# An antibody Fv against a winged helix-turn-helix regulator

The target, a winged helix-turn-helix transcriptional regulator from Bacillales, had this sequence: MKIVPDQCQVSQAMDVIIGKWKLAILLHLLAHGPTRFGALQRAVPAVTPKVLTQQLRELEEEDIINRNVYPENPPKVEYDISTYGQSLEPILNAMHQWGLDHMAYKQTRDKKEDNGV

The starting antibody Fv had these heavy and light variable domains: VH: QVQLQESGPGLVKPSETLSLTCTVSGGSLRRYDWSWIRQPPGKGLEWIGYINNIGLSRYNPSLKSRVTISVDTAKNQFSLNLNSVTAADTAVYYCARELNGLLVLLRGEPGSDVWGQGTPVTVSS VL: DIVMTQSPLSLPVTPGEPASMSCRSSQSLLLSNGNNILDWYLQKPGQSPQLLIYLASKRASGVSDRFSGSGSGTNFTLKISRVEAEDVGVYYCMQKLPTPFTFGPGTKVDIK

Predicted starting complex, target first:
Amino acid sequence: MKIVPDQCQVSQAMDVIIGKWKLAILLHLLAHGPTRFGALQRAVPAVTPKVLTQQLRELEEEDIINRNVYPENPPKVEYDISTYGQSLEPILNAMHQWGLDHMAYKQTRDKKEDNGV
Amino acid sequence: QVQLQESGPGLVKPSETLSLTCTVSGGSLRRYDWSWIRQPPGKGLEWIGYINNIGLSRYNPSLKSRVTISVDTAKNQFSLNLNSVTAADTAVYYCARELNGLLVLLRGEPGSDVWGQGTPVTVSS
Amino acid sequence: DIVMTQSPLSLPVTPGEPASMSCRSSQSLLLSNGNNILDWYLQKPGQSPQLLIYLASKRASGVSDRFSGSGSGTNFTLKISRVEAEDVGVYYCMQKLPTPFTFGPGTKVDIK
Repeated sequence: MKIVPDQCQVSQAMDVIIGKWKLAILLHLLAHGPTRFGALQRAVPAVTPKVLTQQLRELEEEDIINRNVYPENPPKVEYDISTYGQSLEPILNAMHQWGLDHMAYKQTRDKKEDNGV
Repeated sequence: QVQLQESGPGLVKPSETLSLTCTVSGGSLRRYDWSWIRQPPGKGLEWIGYINNIGLSRYNPSLKSRVTISVDTAKNQFSLNLNSVTAADTAVYYCARELNGLLVLLRGEPGSDVWGQGTPVTVSS
Repeated sequence: DIVMTQSPLSLPVTPGEPASMSCRSSQSLLLSNGNNILDWYLQKPGQSPQLLIYLASKRASGVSDRFSGSGSGTNFTLKISRVEAEDVGVYYCMQKLPTPFTFGPGTKVDIK
């Protein structure tokens, strides 16, 4: 029997949301709700329209976000977190808290090392 | 309007388990951290821990070996169990709701918290 | 654990006049985005604590504009521009940066 660490579900979960742009998109939609493409592009630094389109398509394919088209002239298109995608919010908050705890841990560790030497 | 109400026995014998429940009415458990805080007579406040709606919790290390917080989303409740109590655990116990820290930072909205009225617990023979 | 301290521990006040109290943390509460993760609570006699200020300087919903918070890093101040009789109670600062979250010992505000 072989144990292959890269087969665990943590790695697969990270593949869904990891990327230079995807976390920023998700955090924006969690903060502000339904958002048009142009507003997303302005909110996510240094993203091009082509890259943003691809990232949104990948998130939509995973059912993490919705692309909503309203019949107007021209059509209005908005993106939001799907009902399924909202399950990521408490997980991201837990990661955020771990990040804060880790930052404080490092500050304490670095002070002890300086004082000990 | 969201309301929180603590319930449980007001008297617990030493070495036994303190069990409290917080019932949430007028709102969902989502998007919030659900906390227990205590205050010994005449003293300040001590954070015990919190839990979110999917069961992810953090505890005060001073109590970690004795404390469990749980959530029941079907009943809209969360609970505190504190094992092996002593007289030092005599306090008023509060449950509280806070918007989770990620959302507070992301939205920049005015914070809003809700506390229960508190339930006094005495540890005595 | 981050140790929180407050001064004064007892603050007699006169209605209509300003009041000020301070809170210190043993580590910086400042994040790289400029926010300080520091809250202020008021516990009125016989009541549960209520949030007054979050992120060091932002007033919670429904809190009078007589209350203001300031400070950064390790030093924070809560001010009341004009004290009213209902402001009596114990004021706690609380850090919510790393767990365990910790409270200061409180500043007891009384009418003198």

The site was a helical surface formed by target residues 27 to 32 and 83 to 111. The heavy chain covered the part around target L27, P90 and N93, the light chain covered L100 to T108, and both touched Q97 and D101. Numbering here is sequential along each chain and follows no antibody scheme.

Every structure and binding outcome we will look at was computed, not measured. Each variant was built on the best design so far, the baseline, and compared with it.

## Light CDR-L3 and the heavy loops near target P90 and N93

We begin with light P98A, which was predicted to leave binding about unchanged. The proline had rested against target A104, while alanine only grazed that area. Light L31 lost target M103, and light T99 gained packing on target D101. The proline ring seemed dispensable, but the baseline stayed as it was.

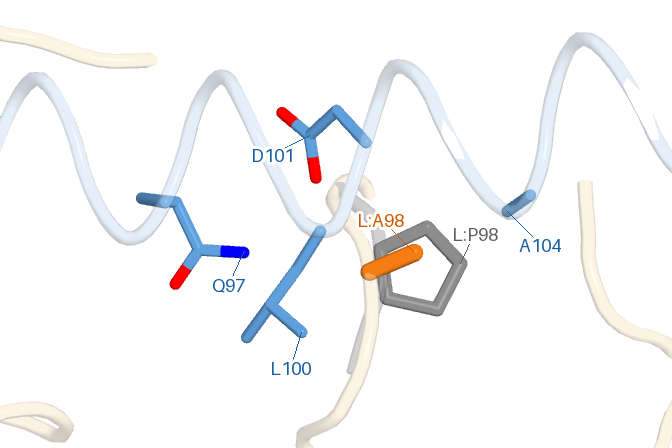
Light P98A is shown near target Q97, L100, D101 and A104, with the old side chain gray, the new one orange and target residues blue. Each close-up shows one of several predicted models, with close polar atoms joined by dashes; the text goes by what most predictions agree on, which may be fewer bonds.

Heavy D33H + I54S was predicted to diminish binding sharply. Heavy D33 had skimmed target N93, and heavy I54 had packed on target P90. The variant had no reliable docked structure, so its contacts could not be read. A small polar serine may have covered the proline poorly, though the histidine could equally have been responsible.

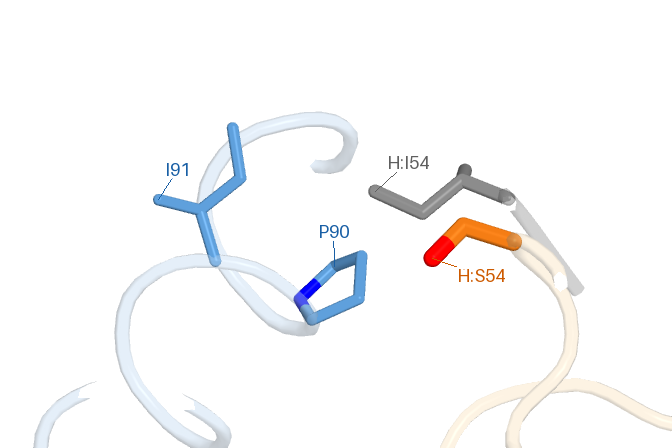
Heavy I54S is shown beside target P90 and I91.

With heavy N53S + G101I, the prediction was again for diminished binding, though less severely. Both positions still only brushed the target, 53 at P90 and 101 at N93 and H96. Look at the CDR-H3 neighbors, however: heavy N100 lost its packing on target N93, and heavy L102 lost both its backbone hydrogen bond to N93 and its packing on H96. New contacts at target L30 and A31 did not compensate. Replacing glycine may have distorted the loop, although that edit was not isolated.

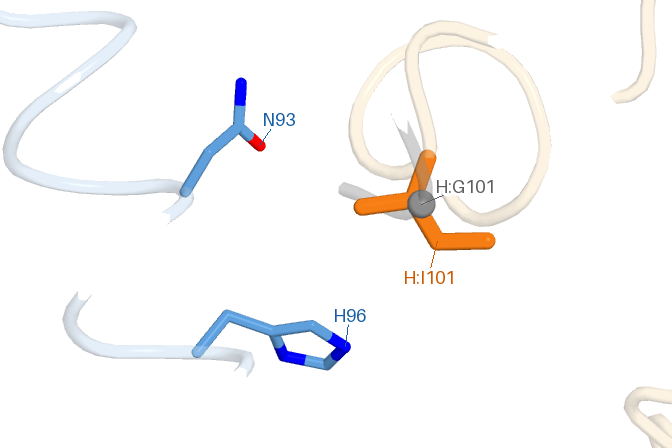
Heavy G101I is shown beside target N93 and H96.

Heavy G101H + light P98H was predicted to diminish binding drastically. Bulky rings replaced the glycine near target N93 and H96 and the proline on target A104, and no dependable pose emerged. Crowding at either spot was plausible. None of these edits was kept.

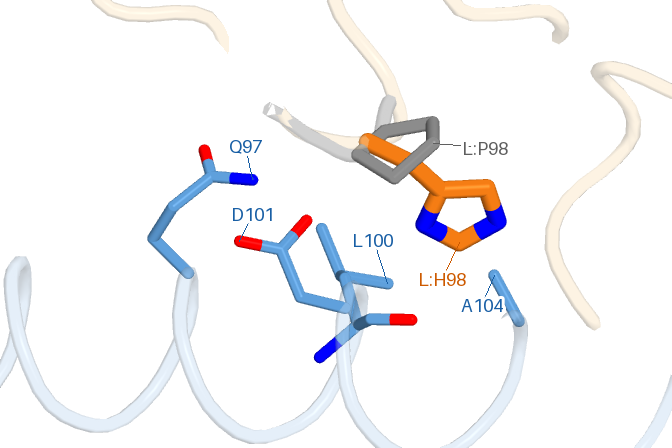
Light P98H is shown with target Q97, L100, D101 and A104.

## CDR-H3 and the two ends of the site

Heavy E109D, on its own, was predicted to boost binding. Neither glutamate nor aspartate held a steady contact with the target, and heavy R107 actually lost its hydrogen bond to the backbone of target L30. The contacts did not explain the gain, although a shorter acidic side chain might have influenced the shape of CDR-H3. This variant became the baseline.

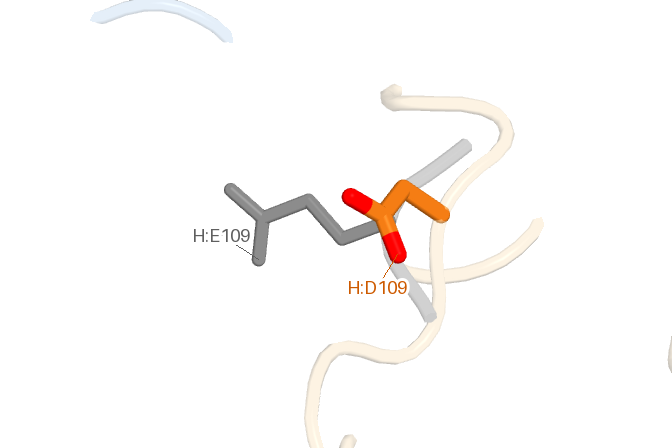
Heavy E109D is shown, with no target residue close enough to draw.

Diminished binding was the prediction for heavy L106I + light P98L. The isoleucine kept leucine's contacts with target L27 and A31, and light L98 reached target L100 as well as A104. But CDR-L1 let go: light S26 and Q27 lost hydrogen bonds to target K111 and T108, and light L31 left target M103. A larger residue at light 98 may have displaced this edge, which would fit the alanine and histidine results. The baseline stood.

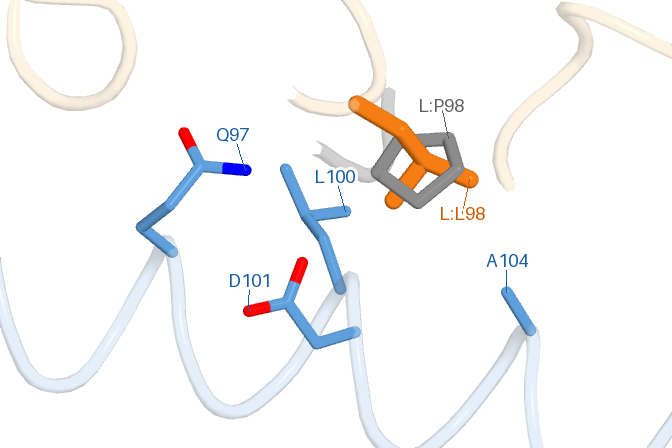
Light P98L is shown against target Q97, L100, D101 and A104.

## CDR-H2, CDR-H1 and the target helix from Q86 to A104

Heavy Y50T + I54R was predicted to diminish binding steeply, and was dropped. Heavy Y50 had been at the fringe of target Q97, and heavy I54 on target P90. No trustworthy complex was obtained. Serine and arginine at heavy 54 had now both accompanied a lost pose, suggesting that this spot preferred a nonpolar side chain, though each came with another edit.

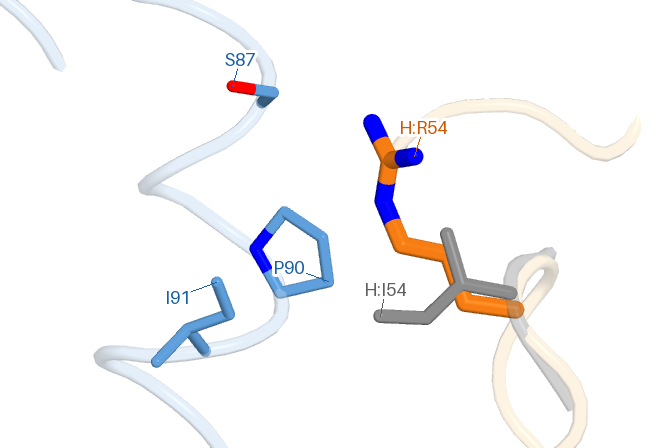
Heavy I54R is shown near target S87, P90 and I91, with the variant laid onto the earlier design's pose.

Heavy N53Y + light L97F was predicted to boost binding. Where asparagine had hardly reached target P90, tyrosine packed on it and hydrogen-bonded to the backbone of target Q86 and S87. Aromatic rings often sit well against proline. Nearby, heavy N52 picked up target P90 and heavy I54 picked up target I91. Light F97 kept leucine's backbone bond to target Q97 and its packing on L100 and M103, and added A104. Either ring could have helped by covering more nonpolar surface, and both entered the baseline.

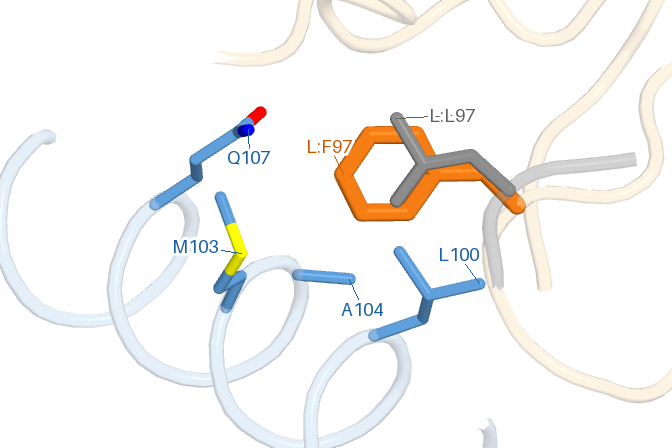
Light L97F is shown among target L100, M103, A104 and Q107.

For heavy R31S + light P98A, predicted binding hardly moved, and the baseline held. Heavy R31 had packed on target E89, formed a salt bridge with it and bonded to the backbone of target L30. Serine simply hydrogen-bonded to E89, while heavy R107 took up the bond to L30, perhaps compensating. Light A98 gave up proline's packing on target D101 and A104 at no evident cost.

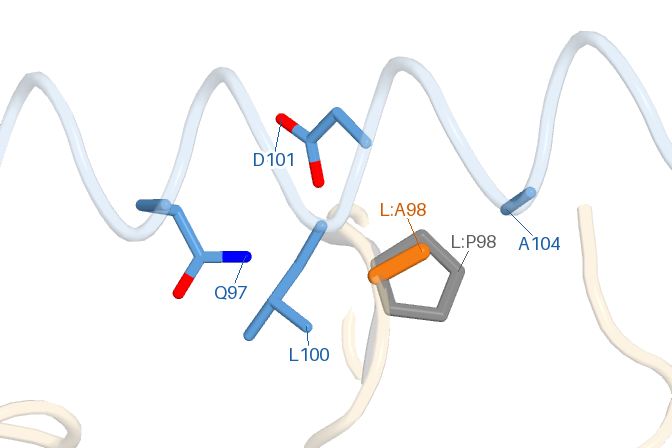
Light P98A is shown in this variant alongside target Q97, L100, D101 and A104.

Heavy D33E + N100P also made little predicted difference and was set aside. Heavy 33 went from a glancing contact with target N93 to no steady contact, while proline packed on N93 as asparagine had. Heavy L102 lost its backbone bond to N93, so that bond did not appear essential by itself.

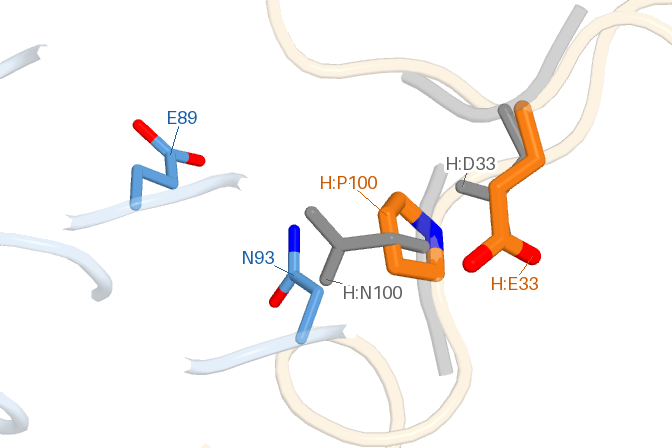
Heavy N100P and D33E are shown near target E89 and N93.

Light T99L + F101Y was predicted neither to boost nor to diminish binding appreciably. Leucine lacked threonine's hydroxyl and lost the side-chain hydrogen bond to target D101, but kept the backbone bond and the packing on target Q97. Tyrosine added a hydrogen bond to Q97 while preserving the ring contact. The changes may have offset each other, and neither was adopted.

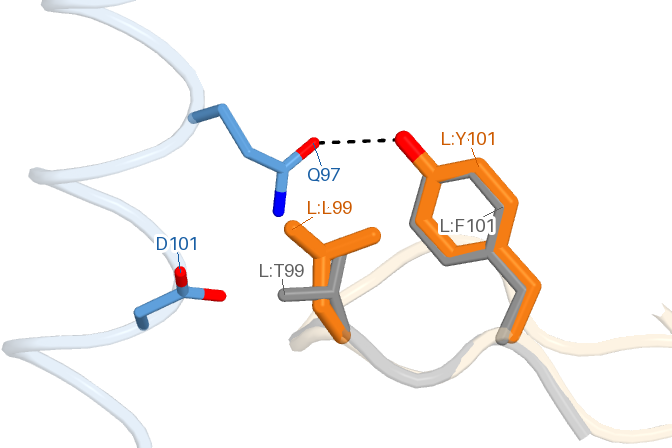
Light T99L and F101Y are shown beside target Q97 and D101.

Heavy N52S + light F97P was predicted to diminish binding and was discarded. Serine still packed on target P90. Proline kept the backbone bond to target Q97 and the contact with L100, but no longer reached M103 or A104. Light L31, P98 and F101 also lost packing, on target M103, D101 and Q97 respectively. The likelier cause was that a short, rigid residue at light 97 could not fill the space leucine and phenylalanine had occupied.

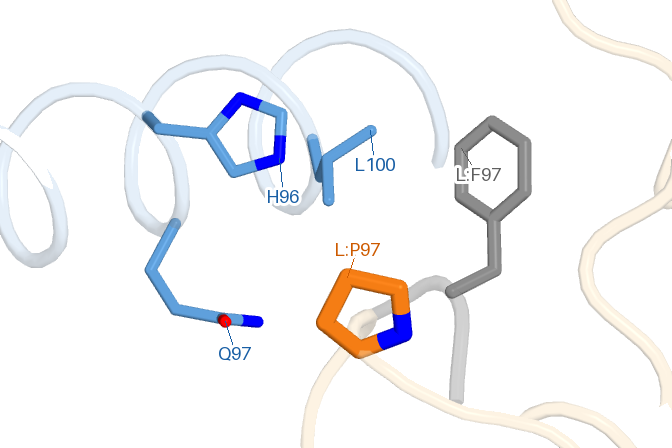
Light F97P is shown near target H96, Q97 and L100, with the old binder laid onto the new pose.

## Around target H96, E89 and L100

Heavy Y50R + L105F left predicted binding roughly level. Arginine, like tyrosine, only skirted target Q97. Phenylalanine packed on target H96, which leucine had scarcely reached, and heavy D33 gained a hydrogen bond to target N93. Against that, heavy R31 lost its salt bridge, and CDR-H2 lost some packing on target P90 and I91. The baseline remained.

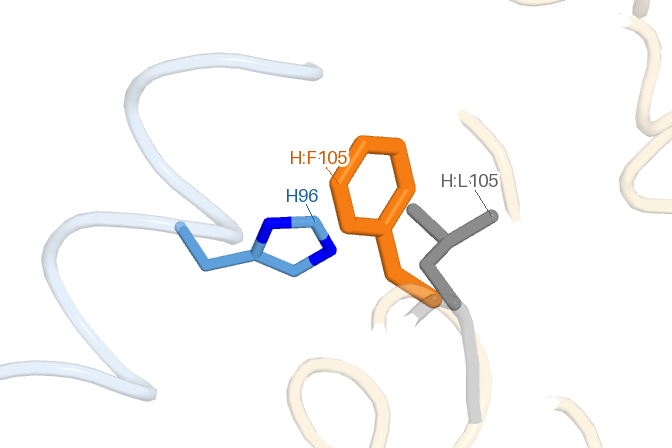
Heavy L105F is shown beside target H96.

Heavy R31S + light I37L was predicted to boost binding and became the baseline. Serine again traded the salt bridge for a hydrogen bond to target E89, and heavy R107 again bonded to the backbone of target L30. In CDR-L1, leucine packed on target L100 just as isoleucine had. Since R31S had been neutral alongside light P98A, a better fit of the leucine was one possible reading, but the contacts did not settle it.

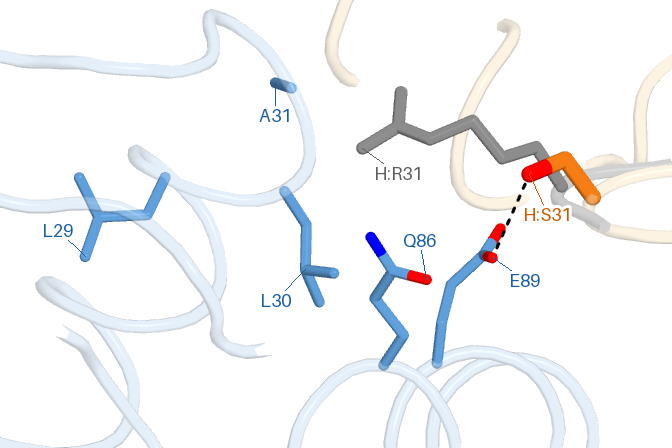
Heavy R31S is shown near target L29, L30, A31, Q86 and E89.

## What this target wants from a binder

The best design carried heavy R31S + N53Y + E109D and light I37L + L97F, and these together were predicted to boost binding greatly over the start. Its modelled interface was well defined, although heavy Y53 now kept only its packing on target P90.

Its sequence was: VH: QVQLQESGPGLVKPSETLSLTCTVSGGSLRSYDWSWIRQPPGKGLEWIGYINYIGLSRYNPSLKSRVTISVDTAKNQFSLNLNSVTAADTAVYYCARELNGLLVLLRGDPGSDVWGQGTPVTVSS VL: DIVMTQSPLSLPVTPGEPASMSCRSSQSLLLSNGNNLLDWYLQKPGQSPQLLIYLASKRASGVSDRFSGSGSGTNFTLKISRVEAEDVGVYYCMQKFPTPFTFGPGTKVDIK

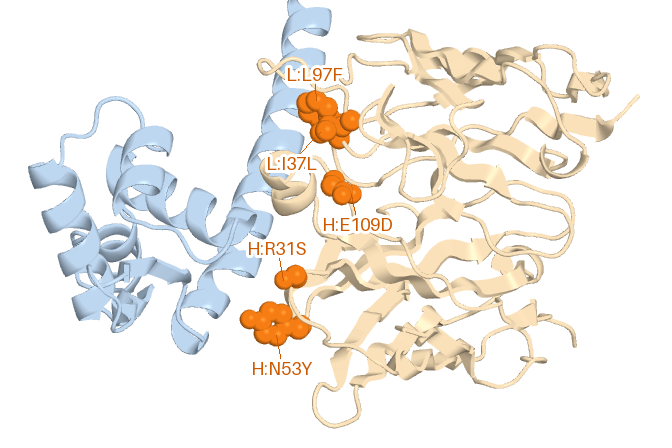
The whole final complex is shown, with the target pale blue, the binder pale orange and side chains differing from the start as orange spheres.

The predictions favored nonpolar cover across the site. Heavy Y53 and I54 supplied an aromatic ring and an aliphatic side chain for target P90. Heavy L102 lay against target L27, L92, N93 and H96, with heavy L106 on L27 and A31. Light L31, L37 and F97 covered target L100 and M103, where a large hydrophobic residue at light 97 seemed best suited.

Polar contacts surrounded that packing. Target D101 paired with heavy R58, which was never edited, and with the backbone and hydroxyl of light T99. Target Q97 took a backbone bond from light F97, and a serine at heavy 31 sufficed for target E89. Away from the target, aspartate was favored over glutamate at heavy 109.

The predictions argued against polar or charged residues at heavy 54, bulk in place of heavy G101, large side chains at light 98 and proline at light 97. Each of those warnings came from paired edits, so each remained an inference.